A nanobody against a Rap1a immunity protein domain

A histidine on one of the target's helices stood out at this site, offering both a flat ring to lean against and nitrogens for hydrogen bonding. The target was the Rap1a immunity protein domain-containing protein of Rhodovastum atsumiense, and the binder was a 120-residue nanobody. Every structure and binding outcome here came from computation, not from experiment.

Target sequence: MRRLILSAGVLAAALTGAAQAALTPDTFQIRTAGDLVSLCAPSTSDPNAVAAVHMCQGFLVGAYTVLKTDQEANPRLRLFCTPEPPPSRNDAIAAFITWVNADPSRAALPPVDGVVGYLHQAYPCPVQSSAQTRRK

Starting nanobody: QVQLVESGGGLVQPGGSLRLSCAASGFTFKVSLMSWVRQAPGEGFEWVSSIFLGDKIYDGDSAKGRFTTSRDDAKNTLYLQMSNLQPEDTGVYYCATRSFTIRGLGFTSWGQGTQVTVSS

Structure prediction before any mutation:
């Protein structure tokens, strides 16, 4: 009785500060960066948590690969400059979740726009101009 | 629905100045890539500038430093300040945005454009 009262008060304050939505089939459509974050950090008790984490990782690897290929093909629109060595996958995912959660408007973004916004702020590039591009 | 509406174009003498505006709606403006693109009569499109999250990403050299791009996220508005305009700057100026959806890696929405005419 006393442990439940103290645990509910303390755990509610500590655990409900970042409420986790239950995963639904709609979450797996990944319509927003918020949906993506829900897949990346599901409740460990959710029966779909393993599927969600794998979907999150697959999505992020695919999105990053396409974004990187796109900006290599069009260096005049380079939006991020990933360091060498790159961060670990787990560290990058954790930082992405933190970035999306810091601003409610980010959760409403299309998922890839969320990824690009994060990469741009985490790994900024210098400004390029077409005059400098021509010298190469 | 995404809407981009350009304004502020007009007729100006060589050496003059104009400020173009682009009013945006239907998307989260403050975290979007915004661009100015122009088309001279009988020419292809020319990328003028891009700005993302308050940072200048691209600045075309054909303007030779005469153009300044800015955004006001509180007003959902993109600006192009043009100074020392020359006849070769004549054309239609478009506001464009990019969504990085799985299906779209280029500019996904364009405004109707605003005409800029530089002649004496």
């Amino acid at each position: 009785m006393r442990r439940l009262i103290l645990s509910a008060g303390v755990l509610a304050a500590a655990l409900t500060g970042a409420a986790q939505a239950a995963l639904t089939p709609d979450t797996f459509q990944i319509r927003t960066a918020g949906d993506l974050v829900s897949l990346c950090a599901p409740s460990t008790s959710d029966p779909n948590a393993v599927a969600a984490v794998h979907m999150c990782q697959g999505f992020l690897v695919g999105a990053y690969t396409v974004l990187k290929t796109d900006q290599e093909a069009n260096p005049r629109l380079r939006l991020f400059c990933t360091p060498e060595p790159p961060p670990s996958r787990n560290d990058a995912i954790a930082a992405f979740i933190t970035w999306v959660n810091a601003d409610p408007s980010r959760a409403a973004l299309p998922p890839v726009d969320g990824v690009v916004g994060y990469l741009h702020q985490a790994y900024p590039c210098p400004v390029q101009s077409s005059a400098q591009t021509r010298r190469k | 629905q995404v809407q981009l509406v350009e304004s502020g174009g007009g007729l100006v003498q060589p050496g003059g100045s104009l400020r173009l505006s682009c009013a945006a709606s239907g998307f989260t403006f403050k975290v979007s890539l915004m661009s100015w693109v122009r088309q001279a009569p009988g020419e292809g499109f020319e990328w003028v500038s891009s700005i993302f999250l308050g940072d200048k990403i691209y600045d075309g050299d054909s303007a030779k430093g005469r153009f300044t791009t800015s955004r006001d996220d509180a007003k959902n508005t993109l600006y192009l300040q043009m100074s020392n305009l020359q006849p070769e700057d004549t054309g239609v100026y478009y506001c464009a945005t990019r969504s990085f959806t799985i299906r779209g890696l280029g500019f996904t929405s364009w405004g109707q454009g605003t005409q800029v005419t530089v002649s004496s």

Positions were numbered sequentially along each chain, without an antibody numbering scheme. The histidine was target H120. All replacements were made in the binder, and each trial was built on and compared with the best design so far.

Trial 1. The replacement was F to L at position 52, in CDR2, where the phenylalanine rested against target L79, V116, G117 and H120. The change was predicted to destabilize the complex severely, and no reliable pose emerged. Glycine leaves a helix surface open to a flat ring, and branched leucine probably covered this patch less well.

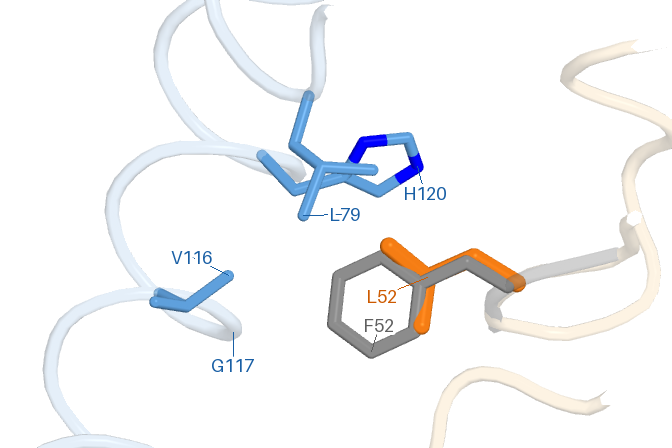
F to L at position 52 beside target L79, V116, G117 and H120, with the old side chain gray, the new one orange and target residues blue. Each close-up shows one of several predicted models, with close polar atoms joined by dashes; the text goes by what most predictions agree on, which may be fewer bonds.

Trial 2. The same ring, spanning target L79 and the helix, was exchanged through F to S at position 52. This variant was predicted to bind far worse and could not be placed with confidence. Small, polar serine presumably left the largely nonpolar patch uncovered.

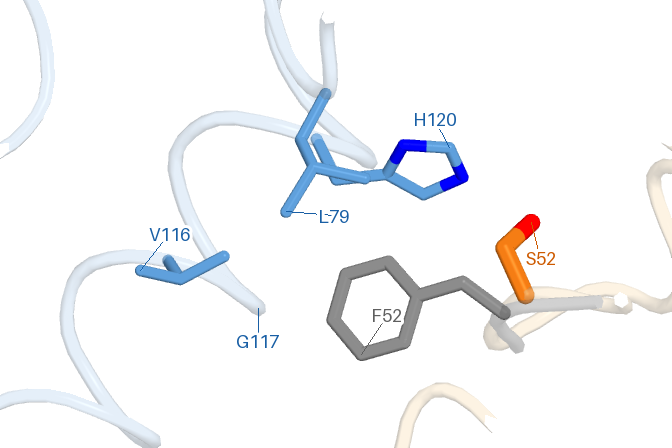
F to S at position 52, with target L79, V116, G117 and H120.

Trial 3. In CDR1, K to D at position 30 replaced a lysine that formed a salt bridge with target D103 and a hydrogen bond with S105. Affinity was expected to fall, and the pose became uncertain. Reversing the charge likely turned attraction to D103 into repulsion.

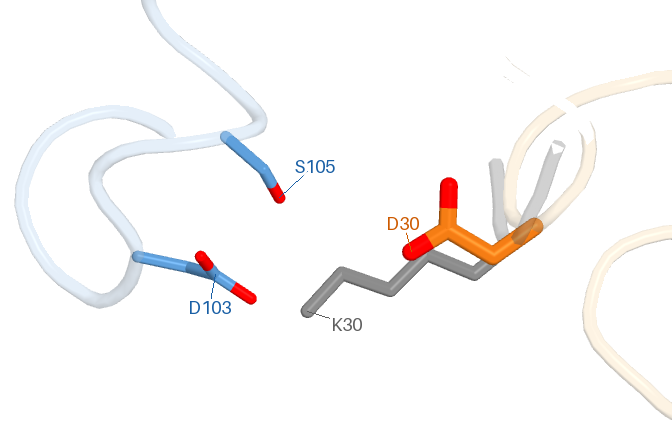
K to D at position 30, with target D103 and S105.

Trial 4. Two CDR2 replacements came together, F to L at position 52 and D to F at position 55. The phenylalanine had covered the patch from target L79 to H120, while the aspartate touched H120 and hydrogen-bonded to it. The pair was predicted to be strongly deleterious, leaving no dependable pose. Leucine alone had already been very costly, so the trial showed only that a ring at 55 did not compensate.

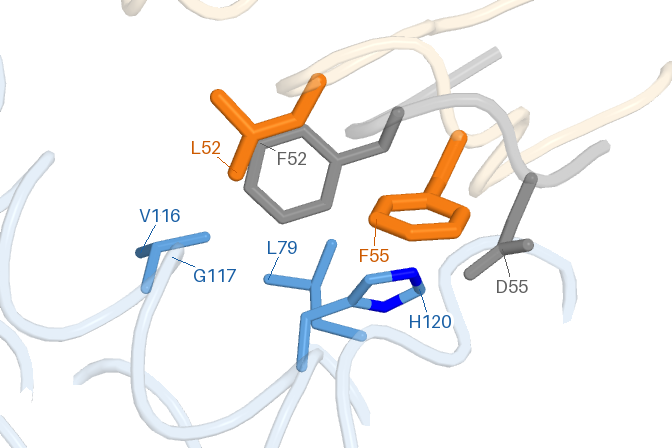
F to L at position 52 and D to F at position 55, with target L79, V116, G117 and H120.

Trial 5. D to V at position 55 changed only the aspartate that hydrogen-bonded to target H120. It was predicted to impair binding greatly, and the binder's placement was unresolved. Valine cannot hydrogen-bond through its side chain, which may have mattered here, although it could also have disturbed the CDR2 turn.

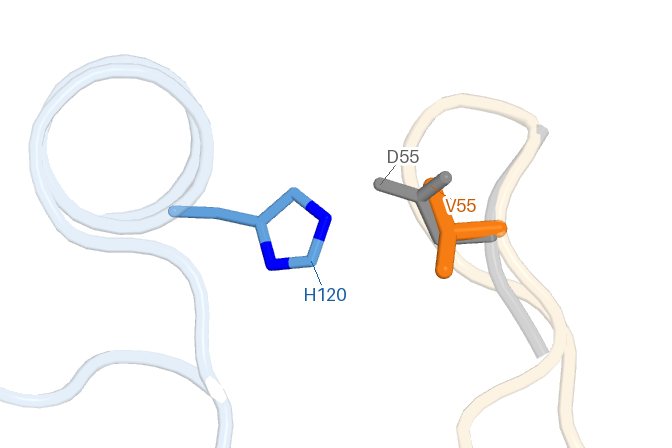
D to V at position 55, with target H120.

Trial 6. F to H at position 52 put a different ring in place of the one against target L79, V116, G117 and H120. The variant was predicted to bind worse, though less drastically than with leucine or serine. No trustworthy pose was obtained. Histidine may have preserved some flat contact while being too small and polar to match phenylalanine.

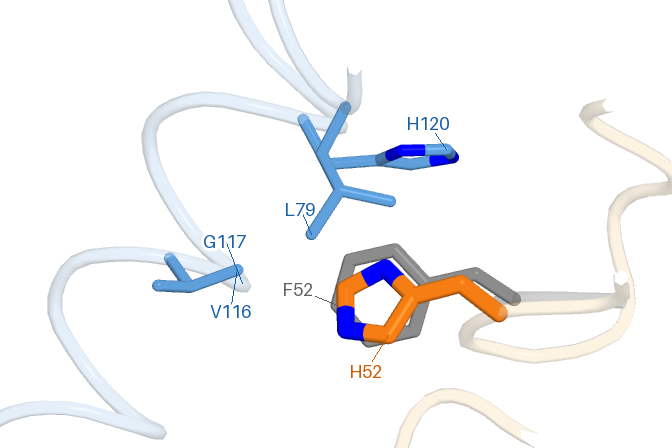
F to H at position 52, with target L79, V116, G117 and H120.

Trial 7. F to H at position 52 was combined with S to K at position 99, in CDR3. The phenylalanine lay on the patch beside target H120, whereas the serine had no consistent partner. Together they were expected to reduce affinity, and the pose was again uncertain. The result resembled that of histidine alone, so the lysine offered no evident rescue.

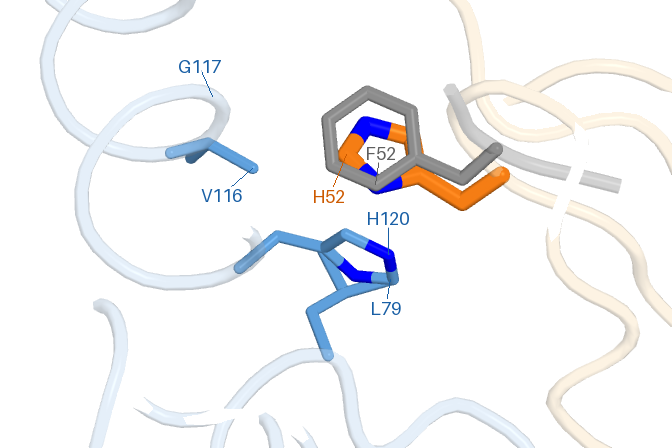
F to H at position 52, with target L79, V116, G117 and H120.

Trial 8. G to P at position 104 altered a CDR3 glycine that made no lasting contact with the target. The replacement was predicted to stabilize the complex and was carried forward. Proline only grazed target D70, but binder S99 gained a hydrogen bond to target D113, and binder T101 settled against target P110 and P111. Binder D61 lost its hydrogen bond to target S130. Because proline restricts the backbone, it plausibly held CDR3 in a shape that brought its neighbours to the target.

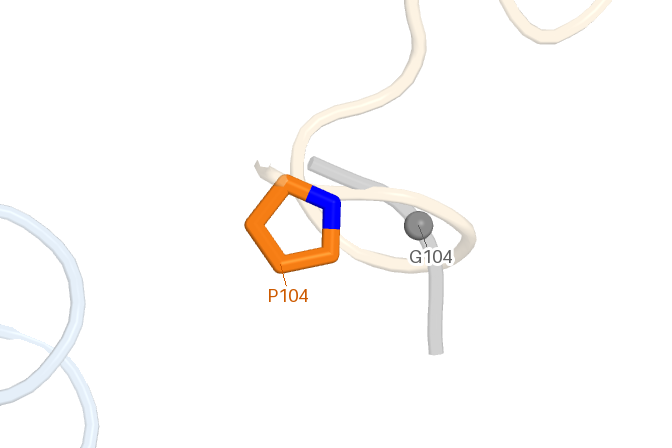
G to P at position 104, with no target residue near enough to be drawn.

Trial 9. T was tried next in place of phenylalanine, as F to T at position 52, where the ring now lay on target V116, G117 and H120. A large loss of affinity was expected, and no convincing pose was found. Threonine, short and partly polar, probably could not supply the broad surface of the ring.

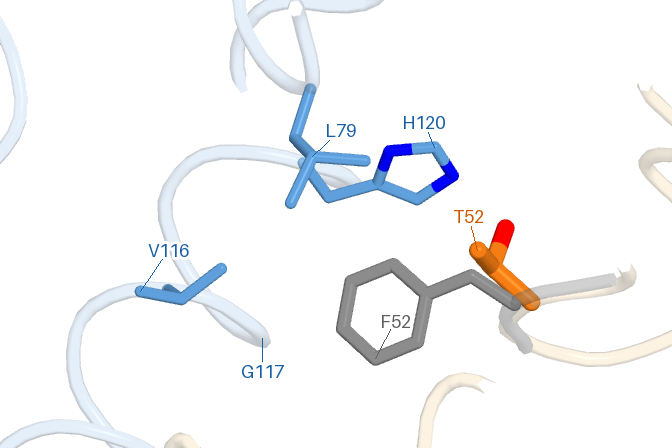
F to T at position 52, with target L79, V116, G117 and H120.

Trial 10. V to H at position 31 accompanied F to L at position 100. The CDR1 valine touched target L109. The CDR3 phenylalanine nestled among target L67, L79, V112, D113 and V116, with its backbone hydrogen-bonded to D113. The combination was predicted to impair binding. Histidine kept the L109 contact and added a hydrogen bond to target S105, while leucine retained only the V116 contact and the backbone bond. Binder S99 lost its bond to target D113, and binder T101 lost contact with P111 and its bond to the V112 backbone. An underfilled pocket was the likeliest cause, but neither replacement was tested alone.

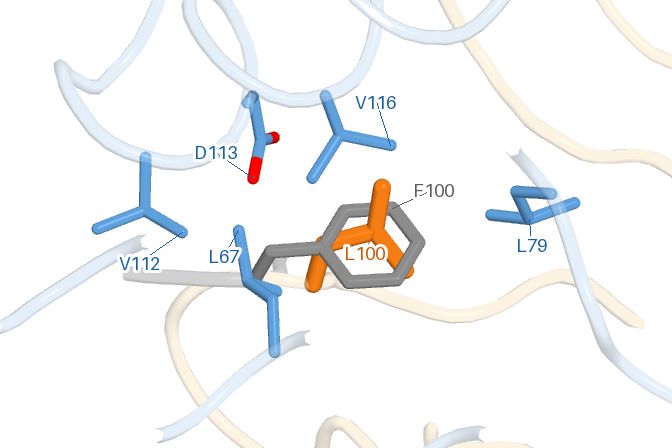
F to L at position 100, with target L67, L79, V112, D113 and V116.

Trial 11. The replacements were K to R at position 56 and I to T at position 57, both in CDR2. By this stage the lysine had no steady partner, and the isoleucine touched target L79. The pair was predicted to improve binding, and both joined the best design so far. The pose shifted: arginine lay against target H120 and P124, and threonine made no stable contact. Binder Y58 gained contacts with target L77 and L79, and binder W47 with N74. Binder T28 left target L109, binder L53 left H120, and binder D55 lost its hydrogen bond to H120, which was evidently dispensable in this pose. Arginine's broad, flat end may have suited the neighbouring rings, but the benefit could not be assigned to either replacement.

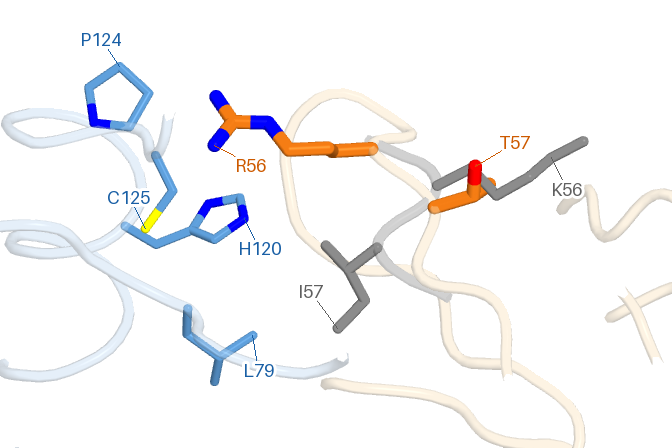
K to R at position 56 and I to T at position 57, with target L79, H120, P124 and C125.

Trial 12. L to M at position 53 replaced a CDR2 leucine that contacted target W99 and G117. It was expected to enhance affinity and was retained. Methionine lay along target G117 and H120. Binder T28 returned to target L109, binder K30 regained its bond to S105, and binder L33 met L77. Binder W47 left target N74 and L77, and binder Y58 lost a hydrogen bond to H120. The flexible, unbranched side chain perhaps followed the helix more closely and let CDR1 settle.

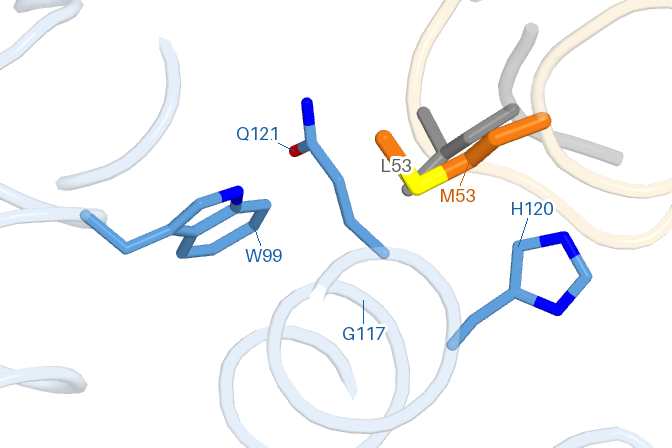
L to M at position 53, with target W99, G117, H120 and Q121.

Trial 13. K to F at position 30 exchanged the lysine paired with target D103 and S105 for an aromatic residue. The complex was predicted to be greatly destabilized. Phenylalanine merely leaned on S105, and binder F52 lost contact with target G117. Both this replacement and the earlier aspartate removed the positive charge, suggesting that the salt bridge helped anchor this edge.

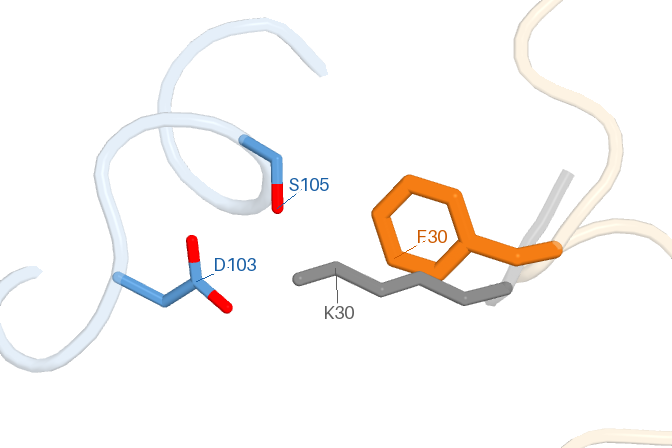
K to F at position 30, with target D103 and S105.

Trial 14. S to G at position 99 removed the hydroxyl that now hydrogen-bonded to target D113. This was predicted to be deleterious. Glycine scarcely reached D113, binder R98 lost its salt bridge to target D70, and binder F52 came off G117. A new bond from binder Y58 to the backbone of target R78 did not make up the difference. The missing hydroxyl and a more flexible CDR3 may both have contributed.

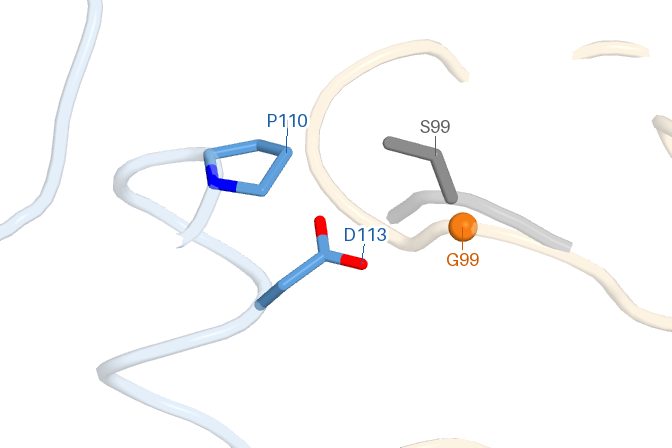
S to G at position 99, with target P110 and D113.

Trial 15. R to P at position 98 was paired with S to G at position 99. The arginine had formed a salt bridge with target D70, and the serine a hydrogen bond with D113. The variant was predicted to bind far worse and had no reliable pose. Since the loss exceeded that of glycine alone, proline probably added harm by removing the charge or distorting the loop.

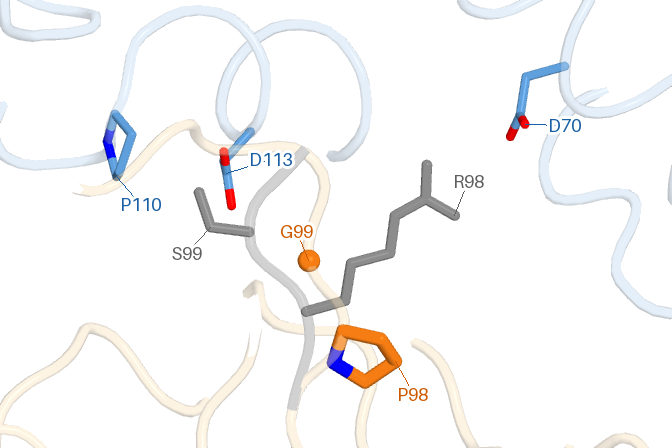
R to P at position 98 and S to G at position 99, with target D70, P110 and D113.

The best design overall came from trial 12 and was predicted to bind far better than the start, with a confidently modelled interface. It carried L to M at position 53, K to R at position 56, I to T at position 57 and G to P at position 104.

Final nanobody: QVQLVESGGGLVQPGGSLRLSCAASGFTFKVSLMSWVRQAPGEGFEWVSSIFMGDRTYDGDSAKGRFTTSRDDAKNTLYLQMSNLQPEDTGVYYCATRSFTIRPLGFTSWGQGTQVTVSS

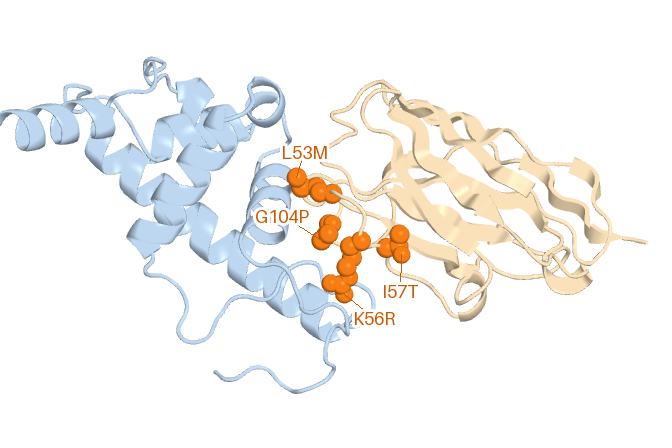
The whole final complex, with the target pale blue, the binder pale orange and the side chains that differ from the start as orange spheres.

The predictions favored a nonpolar centre bordered by polar anchors. Binder F52 supplied a large ring over target L79, V116, G117 and H120, with flexible M53 alongside. Binder F100 filled the pocket around target L67, L79, V112 and V116, though its importance was never isolated. Binder L33 and Y58 covered target L77, and binder T28 and V31 covered L109.

Around that centre, the models favored positive side chains at binder positions 30 and 98, facing target D103 and D70, and small hydroxyl-bearing residues at 99 and 101, bonding to D113. Proline at binder position 104 appeared to support that loop. Binder R56, introduced together with T57, ended up hydrogen-bonded to the backbone of target C125 and P126. The predictions argued against smaller or more polar residues at binder position 52, loss of the positive charge at 30, proline at 98, glycine at 99 and, at least in the starting pose, valine at 55.